# Refining a minibinder against a NUDIX hydrolase

The starting design is a helical minibinder of 94 residues, modelled against a NUDIX hydrolase from a Rhodospirillaceae bacterium.

Target sequence: MKIIRAVKSLIVDGQGRYLLQLRDNVPTITFPAYWSLFGGALEGLETPINGIKRELYEELGYRPSLIEEFLSYKYSIKKVNIIDREVTIFSSFIDSYEIEELELMEGQSLAFFTILELQKENNVVPLDLSTVLMHGLSETAPSLFNINYS

Starting binder sequence: MSERDENREQRREALLWVLEVLRDMIAEEFPEEREEIDEIIDRLEEAVEEGPASREEIRELVERLEEIAKSKNPSRNTRRMINAIFQLFIPMFS

Predicted structure:
């Protein structure tokens, strides 16, 4: 059984923009040349929180002062042969000083996007786009379940 | 293909992926309602794939999922996914 435990991070700046990476354009990876969230597979027995801290440092040199779990779930998407994936999504706020210290170590480039800009991009990893939308909507739209209405 | 058509295609793809995740989550939590949940998700996927769908039909389908989930005290992740699906469909309404 292939069980992939992964972590990803929503990195949000003071203007409500999301930081994404442009994946390498090579045929050996899924979604080559697509914009995606930062993160990766967990190693050994590390916890999701330690895994995301490791991934953010390795990929960006980024050590967030606060990082919180946003969402976790298990899924399979048979259309693209994704079986038994477990993912934990974190969010962090990044300030202008932290932005200046970023060093992209993986992928082709990085950029900040508003939600509207991301929806106009042709090449955003589908689940990552959905994750950004869920996060952005949870901060601005009323919940259908009356739990977060205010 | 125009930029607007490509944006709609990307949103459709994101919706289809979320609907499959939701299918697995809800059906596992509410096994007694599995057939109804599968039917609702199938109809939502059809609406995404076939192009414009009635706003009223999509609202009714999502409200039906909400009713099933609320009657059983759903997990936080399930509530968030149902909310996300409704919000993602809103721009598709005419």
């Amino acid at each position: 059984m292939k069980i992939i435990r992964a972590v990803k991070s929503l990195i949000v700046d003071g203007q409500g923009r999301y930081l994404l990476q442009l994946r390498d354009n090579v045929p050996t990876i899924t979604f080559p040349a697509y914009w995606s969230l930062f993160g990766g597979a967990l190693e050994g027995l590390e916890t999701p929180i330690n895994g995301i801290k490791r991934e953010l440092y390795e990929e960006l040199g980024y050590r967030p002062s606060l990082i919180e779990e946003f969402l976790s779930y298990k899924y399979s998407i048979k259309k693209v042969n994704i079986i038994d994936r477990e993912v934990t999504i974190f969010s962090s706020f990044i300030d202008s000083y932290e932005i200046e210290e970023l060093e992209l170590m993986e992928g082709q480039s990085l950029a900040f996007f508003t939600i509207l800009e991301l929806q106009k991009e042709n090449n955003v990893v589908p689940l990552d786009l959905s994750t950004v939308l869920m996060h952005g909507l949870s901060e601005t739209a009323p919940s259908l379940f009356n739990i977060n209405y205010s | 293909m125009s930029e607007r058509d490509e944006n709609r295609e990307q949103r459709r793809e994101a919706l289809l992926w979320v609907l499959e995740v939701l299918r697995d989550m809800i059906a596992e939590e509410f096994p007694e309602e599995r057939e109804e949940i599968d039917e609702i998700i199938d109809r939502l996927e059809e609406a995404v794939e076939e192009g414009p769908a009635s706003r009223e039909e999509i609202r009714e389908l999502v409200e039906r999922l909400e009713e099933i989930a609320k009657s059983k005290n759903p997990s936080r992740n399930t509530r968030r996914m149902i909310n996300a699906i409704f919000q993602l469909f809103i721009p598709m309404f005419s």

The binder rests mainly on its first and fourth helices. Helix 1 runs from the target's loop around Asn122, past Pro126 and Ser130, to Tyr73, Tyr75 and Ile77. Helix 4 lies across the target's Leu71, Leu133, Met134 and Leu137, and joins helix 3 in contacting its Leu144 and Phe145.

All structures here, and all verdicts on whether a change strengthens, weakens or maintains binding, come from computation rather than experiment. Each step alters the parent sequence, meaning the best design up to that point, and is compared with it. Changes are always made in the binder.

## The two main helices

The first step changes asparagine 77 to arginine and glutamine 87 to serine, and predicted binding is weaker. In the parent, Asn77 touches the target's Leu71 and hydrogen-bonds to the backbone of its Ser72, while Gln87 lies against target residues Leu137 and Ala141. The variant cannot be placed reliably on the target, so its contacts are unknown. Arginine may be too long for one site, or serine too short for the other. The parent is kept.

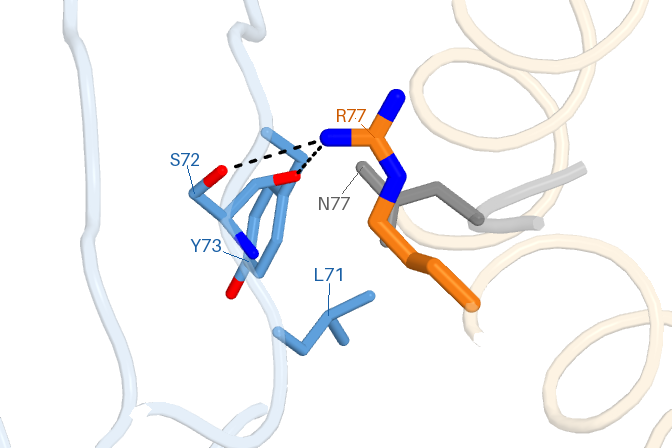
Asparagine 77 to arginine near the target's Leu71, Ser72 and Tyr73, with the old side chain gray, the new one orange and target residues blue. Here and below, any dashes link polar atoms that lie close in one sampled model; a bond that most other predictions lack is treated as absent in the text.

With glutamine 10 changed to tyrosine and tryptophan 17 to methionine, predicted affinity is higher. Gln10 hydrogen-bonds to the target's backbone at Glu121, Asn123 and Val124. Tyr10 retains the Val124 bond and reaches the target's Tyr34, plausibly because it combines a broad ring with a polar tip. Met17 covers less of the target than Trp17, but still meets Phe31, Ile77 and Pro126. The whole binder also shifts, with its Leu88 gaining the target's Leu129 and its Ala69 and Lys70 leaving Phe145, so the cause may be spread widely. Both changes enter the parent sequence.

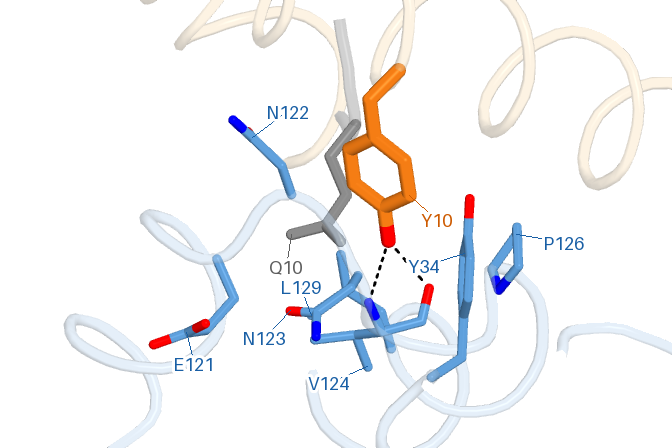
Glutamine 10 to tyrosine, with the target's Tyr34, Glu121 through Val124, Pro126 and Leu129.

Changing glutamic acid 13 to leucine and glutamine 87 to histidine is expected to help. Glu13 has no lasting contact in the shifted binder, whereas Leu13 meets the target's Phe31, a natural partner for a nonpolar side chain. Gln87 touches the target's Leu133 and Leu137; His87 keeps Leu137 and exchanges Leu133 for Phe145. Either change could be responsible, and both are carried forward.

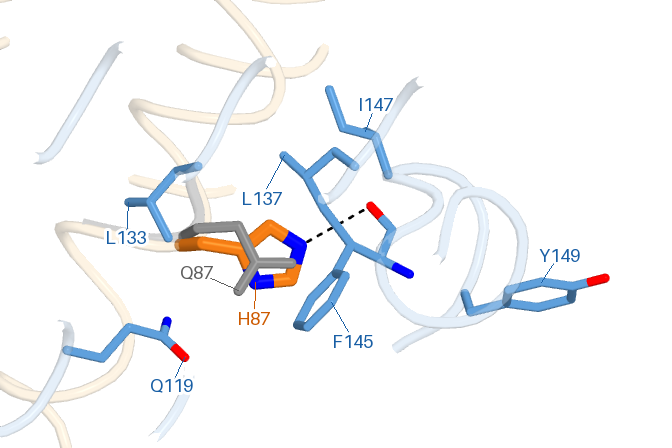
Glutamine 87 to histidine, with the target's Gln119, Leu133, Leu137, Phe145, Ile147 and Tyr149.

Next, valine 18 to asparagine and methionine 81 to phenylalanine give a design that is more likely to bind, by the model. Val18 simply rests against the target's Ser130, but Asn18 hydrogen-bonds to that serine and to the backbone of Pro126. A polar group can pay its way in an interface when it finds partners to replace the water it loses. Phe81 meets the target's Met134, just as Met81 does. The new bonds are an appealing explanation, though untested alone. This variant becomes the parent.

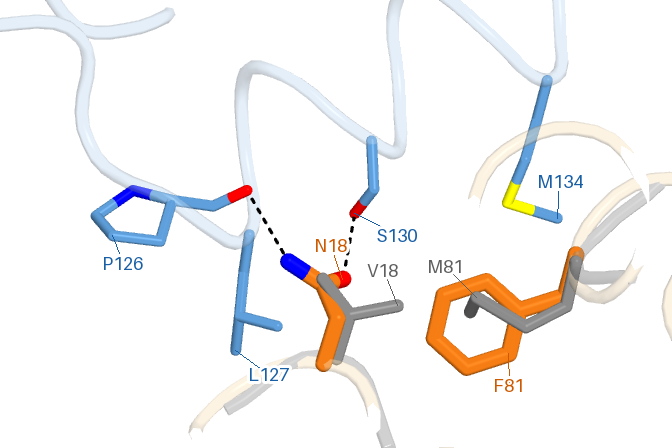
Valine 18 to asparagine and methionine 81 to phenylalanine, with the target's Pro126, Leu127, Ser130 and Met134.

## Around the target's Ile77 and Met134

Predicted affinity is about the same after changing leucine 13 to arginine and glutamic acid 20 to glutamine. Leu13 by now only grazes the target's Phe31, Tyr34 and Pro126, and Arg13 lies against Phe31. Glu20 contacts the target's Ile77 and hydrogen-bonds to the backbone of Lys78, while Gln20 merely brushes Ser76 and Ile77. Either these contacts matter little or a gain offsets a loss. The parent stays.

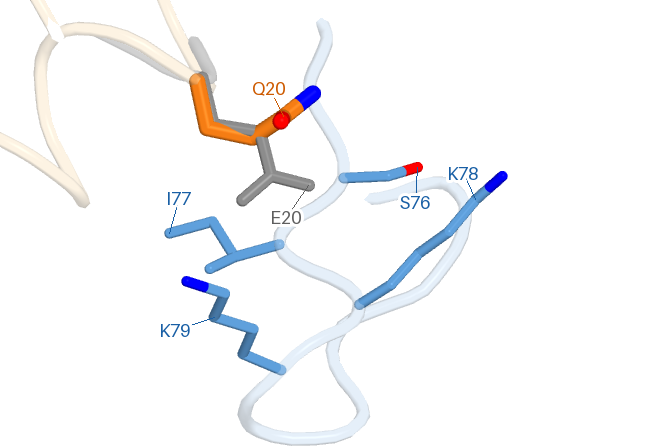
Glutamic acid 20 to glutamine beside the target's Ser76, Ile77, Lys78 and Lys79.

The pairing of arginine 80 to asparagine with phenylalanine 81 to tryptophan is expected to hurt. Arg80 spans the target's Phe70 and Met134 and forms a salt bridge with Glu139; the shorter, uncharged Asn80 retains only Met134. Trp81 adds the target's Tyr73 to its Met134 contact, yet the binder's Asn18 and Glu20 lose their bonds to the target's backbone. The missing arginine may be the cost, or the bulkier ring may nudge helix 1 out of place. Neither change is kept.

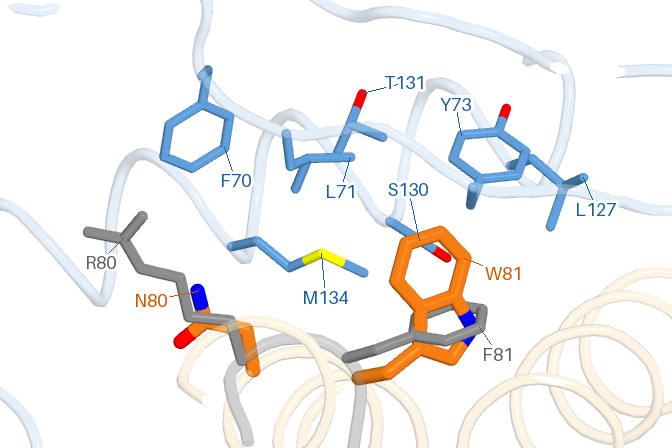
Phenylalanine 81 to tryptophan and arginine 80 to asparagine, with target residues including Phe70, Tyr73 and Met134.

Changing methionine 17 to tyrosine and glutamic acid 20 to valine lowers predicted affinity. Tyr17 meets the same target residues as Met17: Phe31, Ile77 and Pro126. Val20 gives up the Lys78 backbone bond and only skims Ser76 and Ile77, and the binder's Val21 also loses Ile77. A looser hold on that isoleucine may explain the result, whether it comes from the short valine or the rigid ring. The parent is unchanged.

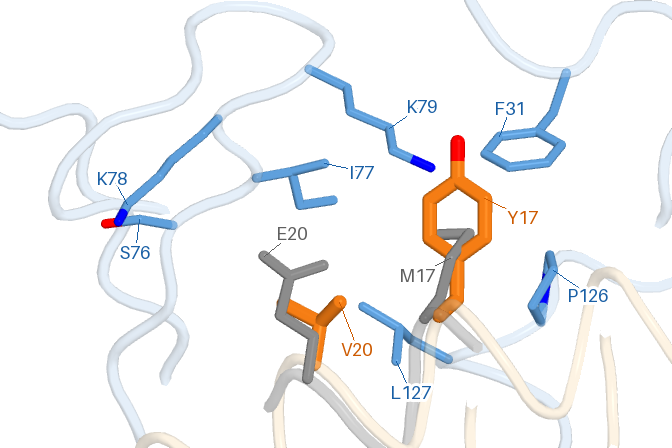
Methionine 17 to tyrosine and glutamic acid 20 to valine, with target residues including Phe31, Ile77, Lys78 and Pro126.

## The rim of the interface

Asparagine 7 to serine, together with phenylalanine 93 to leucine, leaves predicted binding much as it is. Ser7 hydrogen-bonds to the target's Asn122, which Asn7 hardly reaches, and neither residue at position 93 has a stable contact. A hydrogen bond at the edge competes with water and may be worth little. The changes are set aside.

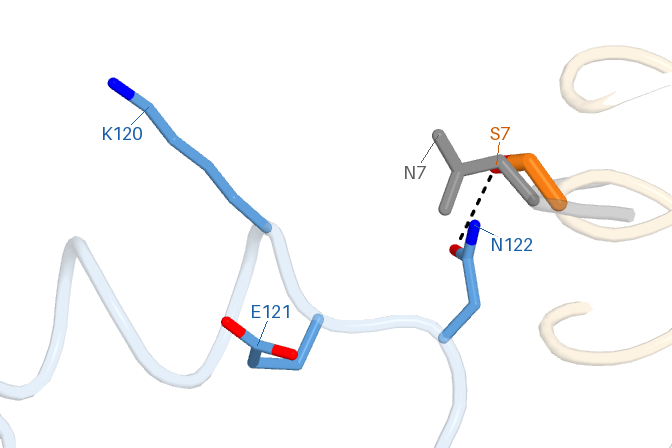
Asparagine 7 to serine near the target's Lys120, Glu121 and Asn122.

When glutamic acid 66 becomes glutamine and asparagine 77 becomes aspartic acid, predicted affinity holds level. Gln66 touches the target's Leu144, where Glu66 has no regular partner. Asp77 settles against the target's Leu71, which Asn77 only brushes in this parent. Both changes alter charge while preserving shape, and the light contacts they add bring no evident benefit. The parent remains.

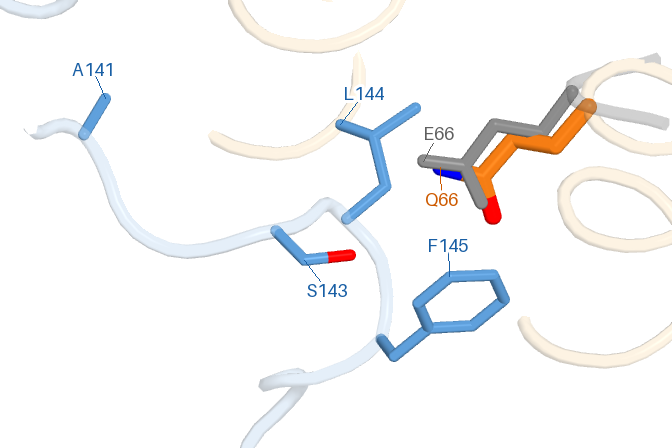
Glutamic acid 66 to glutamine near the target's Ala141, Ser143, Leu144 and Phe145.

Changing glutamic acid 20 to aspartic acid and methionine 25 to phenylalanine is expected neither to help nor to hurt. Although shorter, Asp20 preserves the contact with the target's Ile77 and the bond to the Lys78 backbone. Phe25 takes over from Met25 against the target's Tyr73. Similar chemistry does the same job at each site, and the parent is retained.

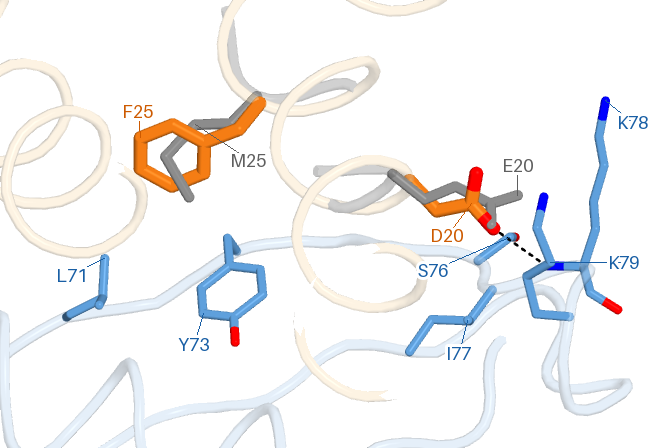
Glutamic acid 20 to aspartic acid and methionine 25 to phenylalanine, with target residues including Tyr73, Ile77 and Lys78.

With arginine 76 to lysine and arginine 79 to lysine, the binder is about as likely to bind, by the model. Arg76 touches the target's Glu139, Arg79 has no consistent partner, and neither lysine engages the target steadily. The positive charges survive, and the lost contact appears dispensable. These changes are not adopted.

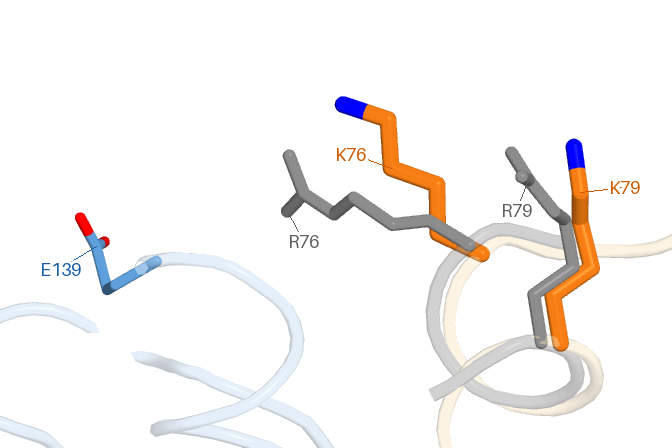
Arginine 76 to lysine and arginine 79 to lysine, with the target's Glu139.

## Helix 1 from the Asn122 loop to Ile77

Predicted binding is far weaker with tyrosine 10 changed to leucine and arginine 59 to methionine. Tyr10 contacts the target's Tyr34, Glu121, Asn122 and Val124, and hydrogen-bonds to the Val124 backbone. Leu10, with neither ring nor hydroxyl, touches only Asn122 and Pro126. Met59 loses the contact Arg59 makes with the target's Phe145. The binder's Asn7 gains bonds to the target's backbone, but its Asn18 loses the bond to Pro126. The tyrosine looks like the larger loss, though it is not tested alone. The parent stands.

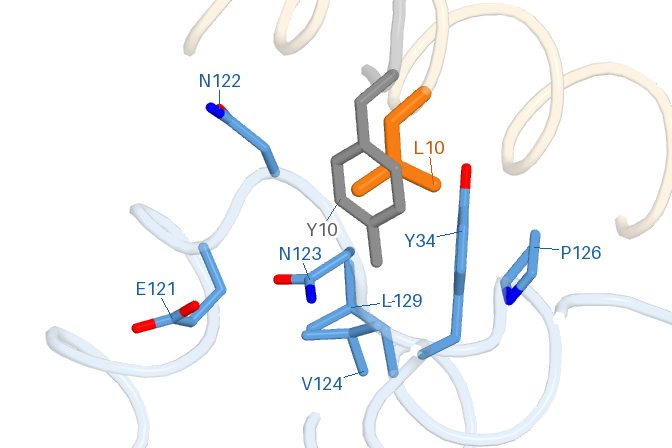
Tyrosine 10 to leucine, with the target's Tyr34, Glu121 through Val124, Pro126 and Leu129.

Changing asparagine 7 to leucine and phenylalanine 81 to leucine raises predicted affinity. Leu7 lies against the target's Asn122, which Asn7 only grazes, and leucine also favors a helix more than asparagine does. Leu81 keeps the contact with the target's Met134. Elsewhere, the binder's Met17 regains Leu127 and its Asn77 regains Leu71, perhaps because the smaller residue at 81 lets the helices settle. Glu20 loses its bond to the target's Lys78, so that bond seems optional. Both leucines join the parent sequence.

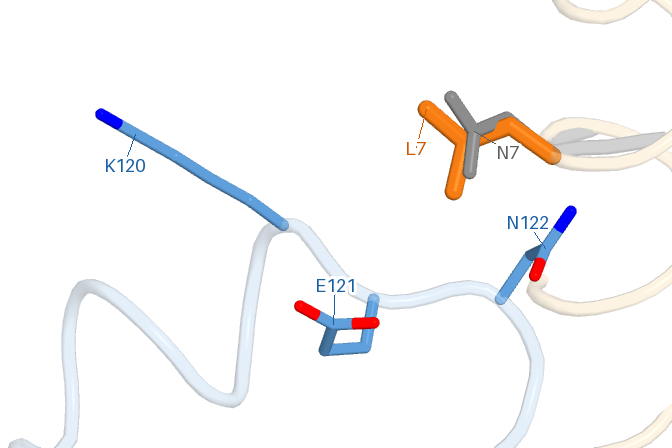
Asparagine 7 to leucine near the target's Lys120, Glu121 and Asn122.

Methionine 17 to glutamic acid, combined with glutamic acid 20 to glutamine, makes the binder much less likely to bind, by the model. Met17 sits among the target's Phe31, Ile77, Pro126 and Leu127, and Glu17 keeps only Pro126. Gln20 trades Ile77 for a bond to the target's Ser76 backbone, and the binder's Leu13 slips off Pro126. Because Gln20 is tolerated in an earlier pairing, the likelier cause is the charge at 17, which would have to shed water to enter a hydrophobic patch. Both changes are dropped.

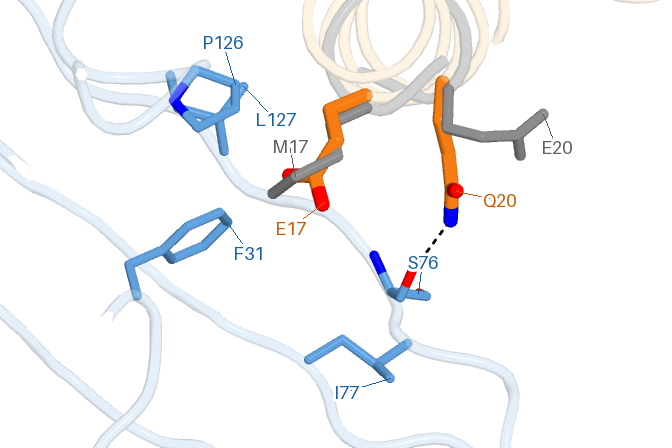
Methionine 17 to glutamic acid and glutamic acid 20 to glutamine, with the target's Phe31, Ser76, Ile77, Pro126 and Leu127.

## Helix 4 near the target's Leu137

Predicted affinity shows no clear change with arginine 76 to lysine and asparagine 83 to glutamic acid. Neither residue at 76 holds a contact in this setting. Asn83 touches the target's Leu144 and Glu83 touches Leu137 instead, while the binder's Asn77 leaves Leu71. Position 83 may be exposed enough to keep a charge in water. The parent is kept.

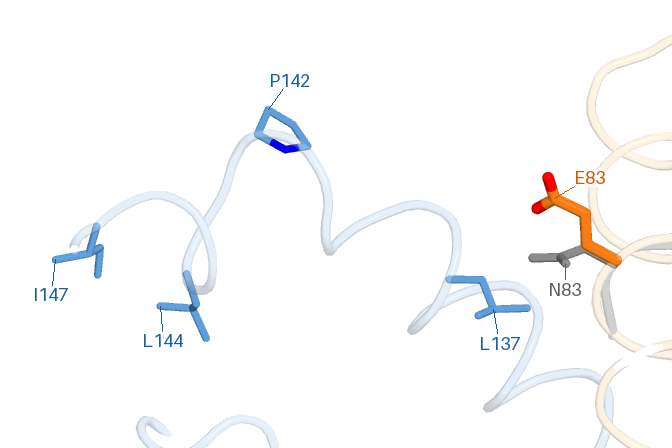
Asparagine 83 to glutamic acid, with the target's Leu137, Pro142, Leu144 and Ile147.

Changing histidine 87 to isoleucine and proline 91 to alanine leaves predicted binding about equal. His87 contacts the target's Leu137 and Ile147, and Ile87 contacts Leu133 and Leu137, so one nonpolar neighbor replaces another. Pro91 has no firm contact, and Ala91 just skims the target's Gln119. The parent again stays.

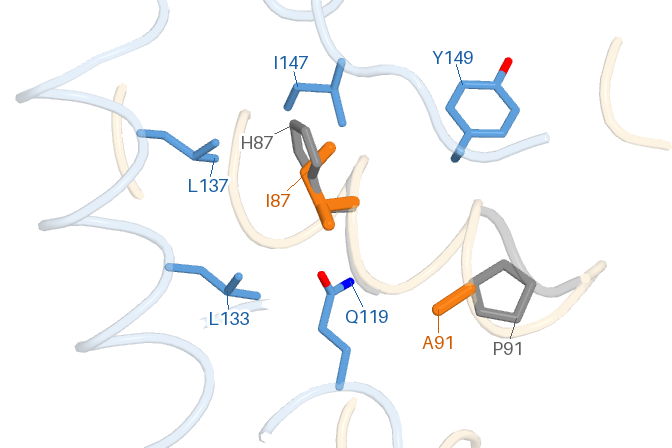
Histidine 87 to isoleucine and proline 91 to alanine, with the target's Gln119, Leu133, Leu137, Ile147 and Tyr149.

## What this target wants from a binder

The best design overall is the one made by introducing Leu7 and Leu81. Its predicted binding is far stronger than that of the start, and its interface is modelled with confidence. It differs from the start at Leu7, Tyr10, Leu13, Met17, Asn18, Leu81 and His87.

Final binder sequence: MSERDELREYRRLALLMNLEVLRDMIAEEFPEEREEIDEIIDRLEEAVEEGPASREEIRELVERLEEIAKSKNPSRNTRRLINAIFHLFIPMFS

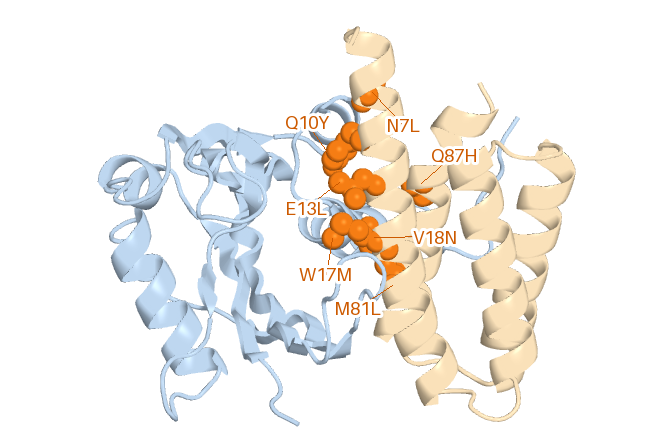
The final complex, with the target pale blue, the binder pale orange and the side chains that differ from the start shown as orange spheres.

Since the changes come in pairs, preferences at single positions are inferences. On helix 1, the predictions favor tyrosine at 10, which reaches the target's Tyr34 and bonds to its Val124 backbone. They favor a flexible hydrophobic residue such as methionine at 17, among the target's Phe31, Ile77, Pro126 and Leu127, and asparagine at 18 to bond with Ser130 and the Pro126 backbone. Leucines at 7 and 13 flank these, while the binder's Val21, Asp24 and Met25 cover the target's Tyr73 and Tyr75.

On helix 4, the predictions favor a long arginine at 80 across the target's Phe70 and Met134, and a moderately sized hydrophobic residue at 81. The binder's Ala84 and Leu88 rest on the target's Leu133, and either histidine or isoleucine at 87 covers Leu137. Binder positions 66, 76, 79, 83, 91 and 93 appear tolerant of the replacements tried.

The predictions argue most strongly against a charge at 17 and against leucine in place of the tyrosine at 10. They also caution against the pairings of Arg77 with Ser87, Asn80 with Trp81, and Tyr17 with Val20.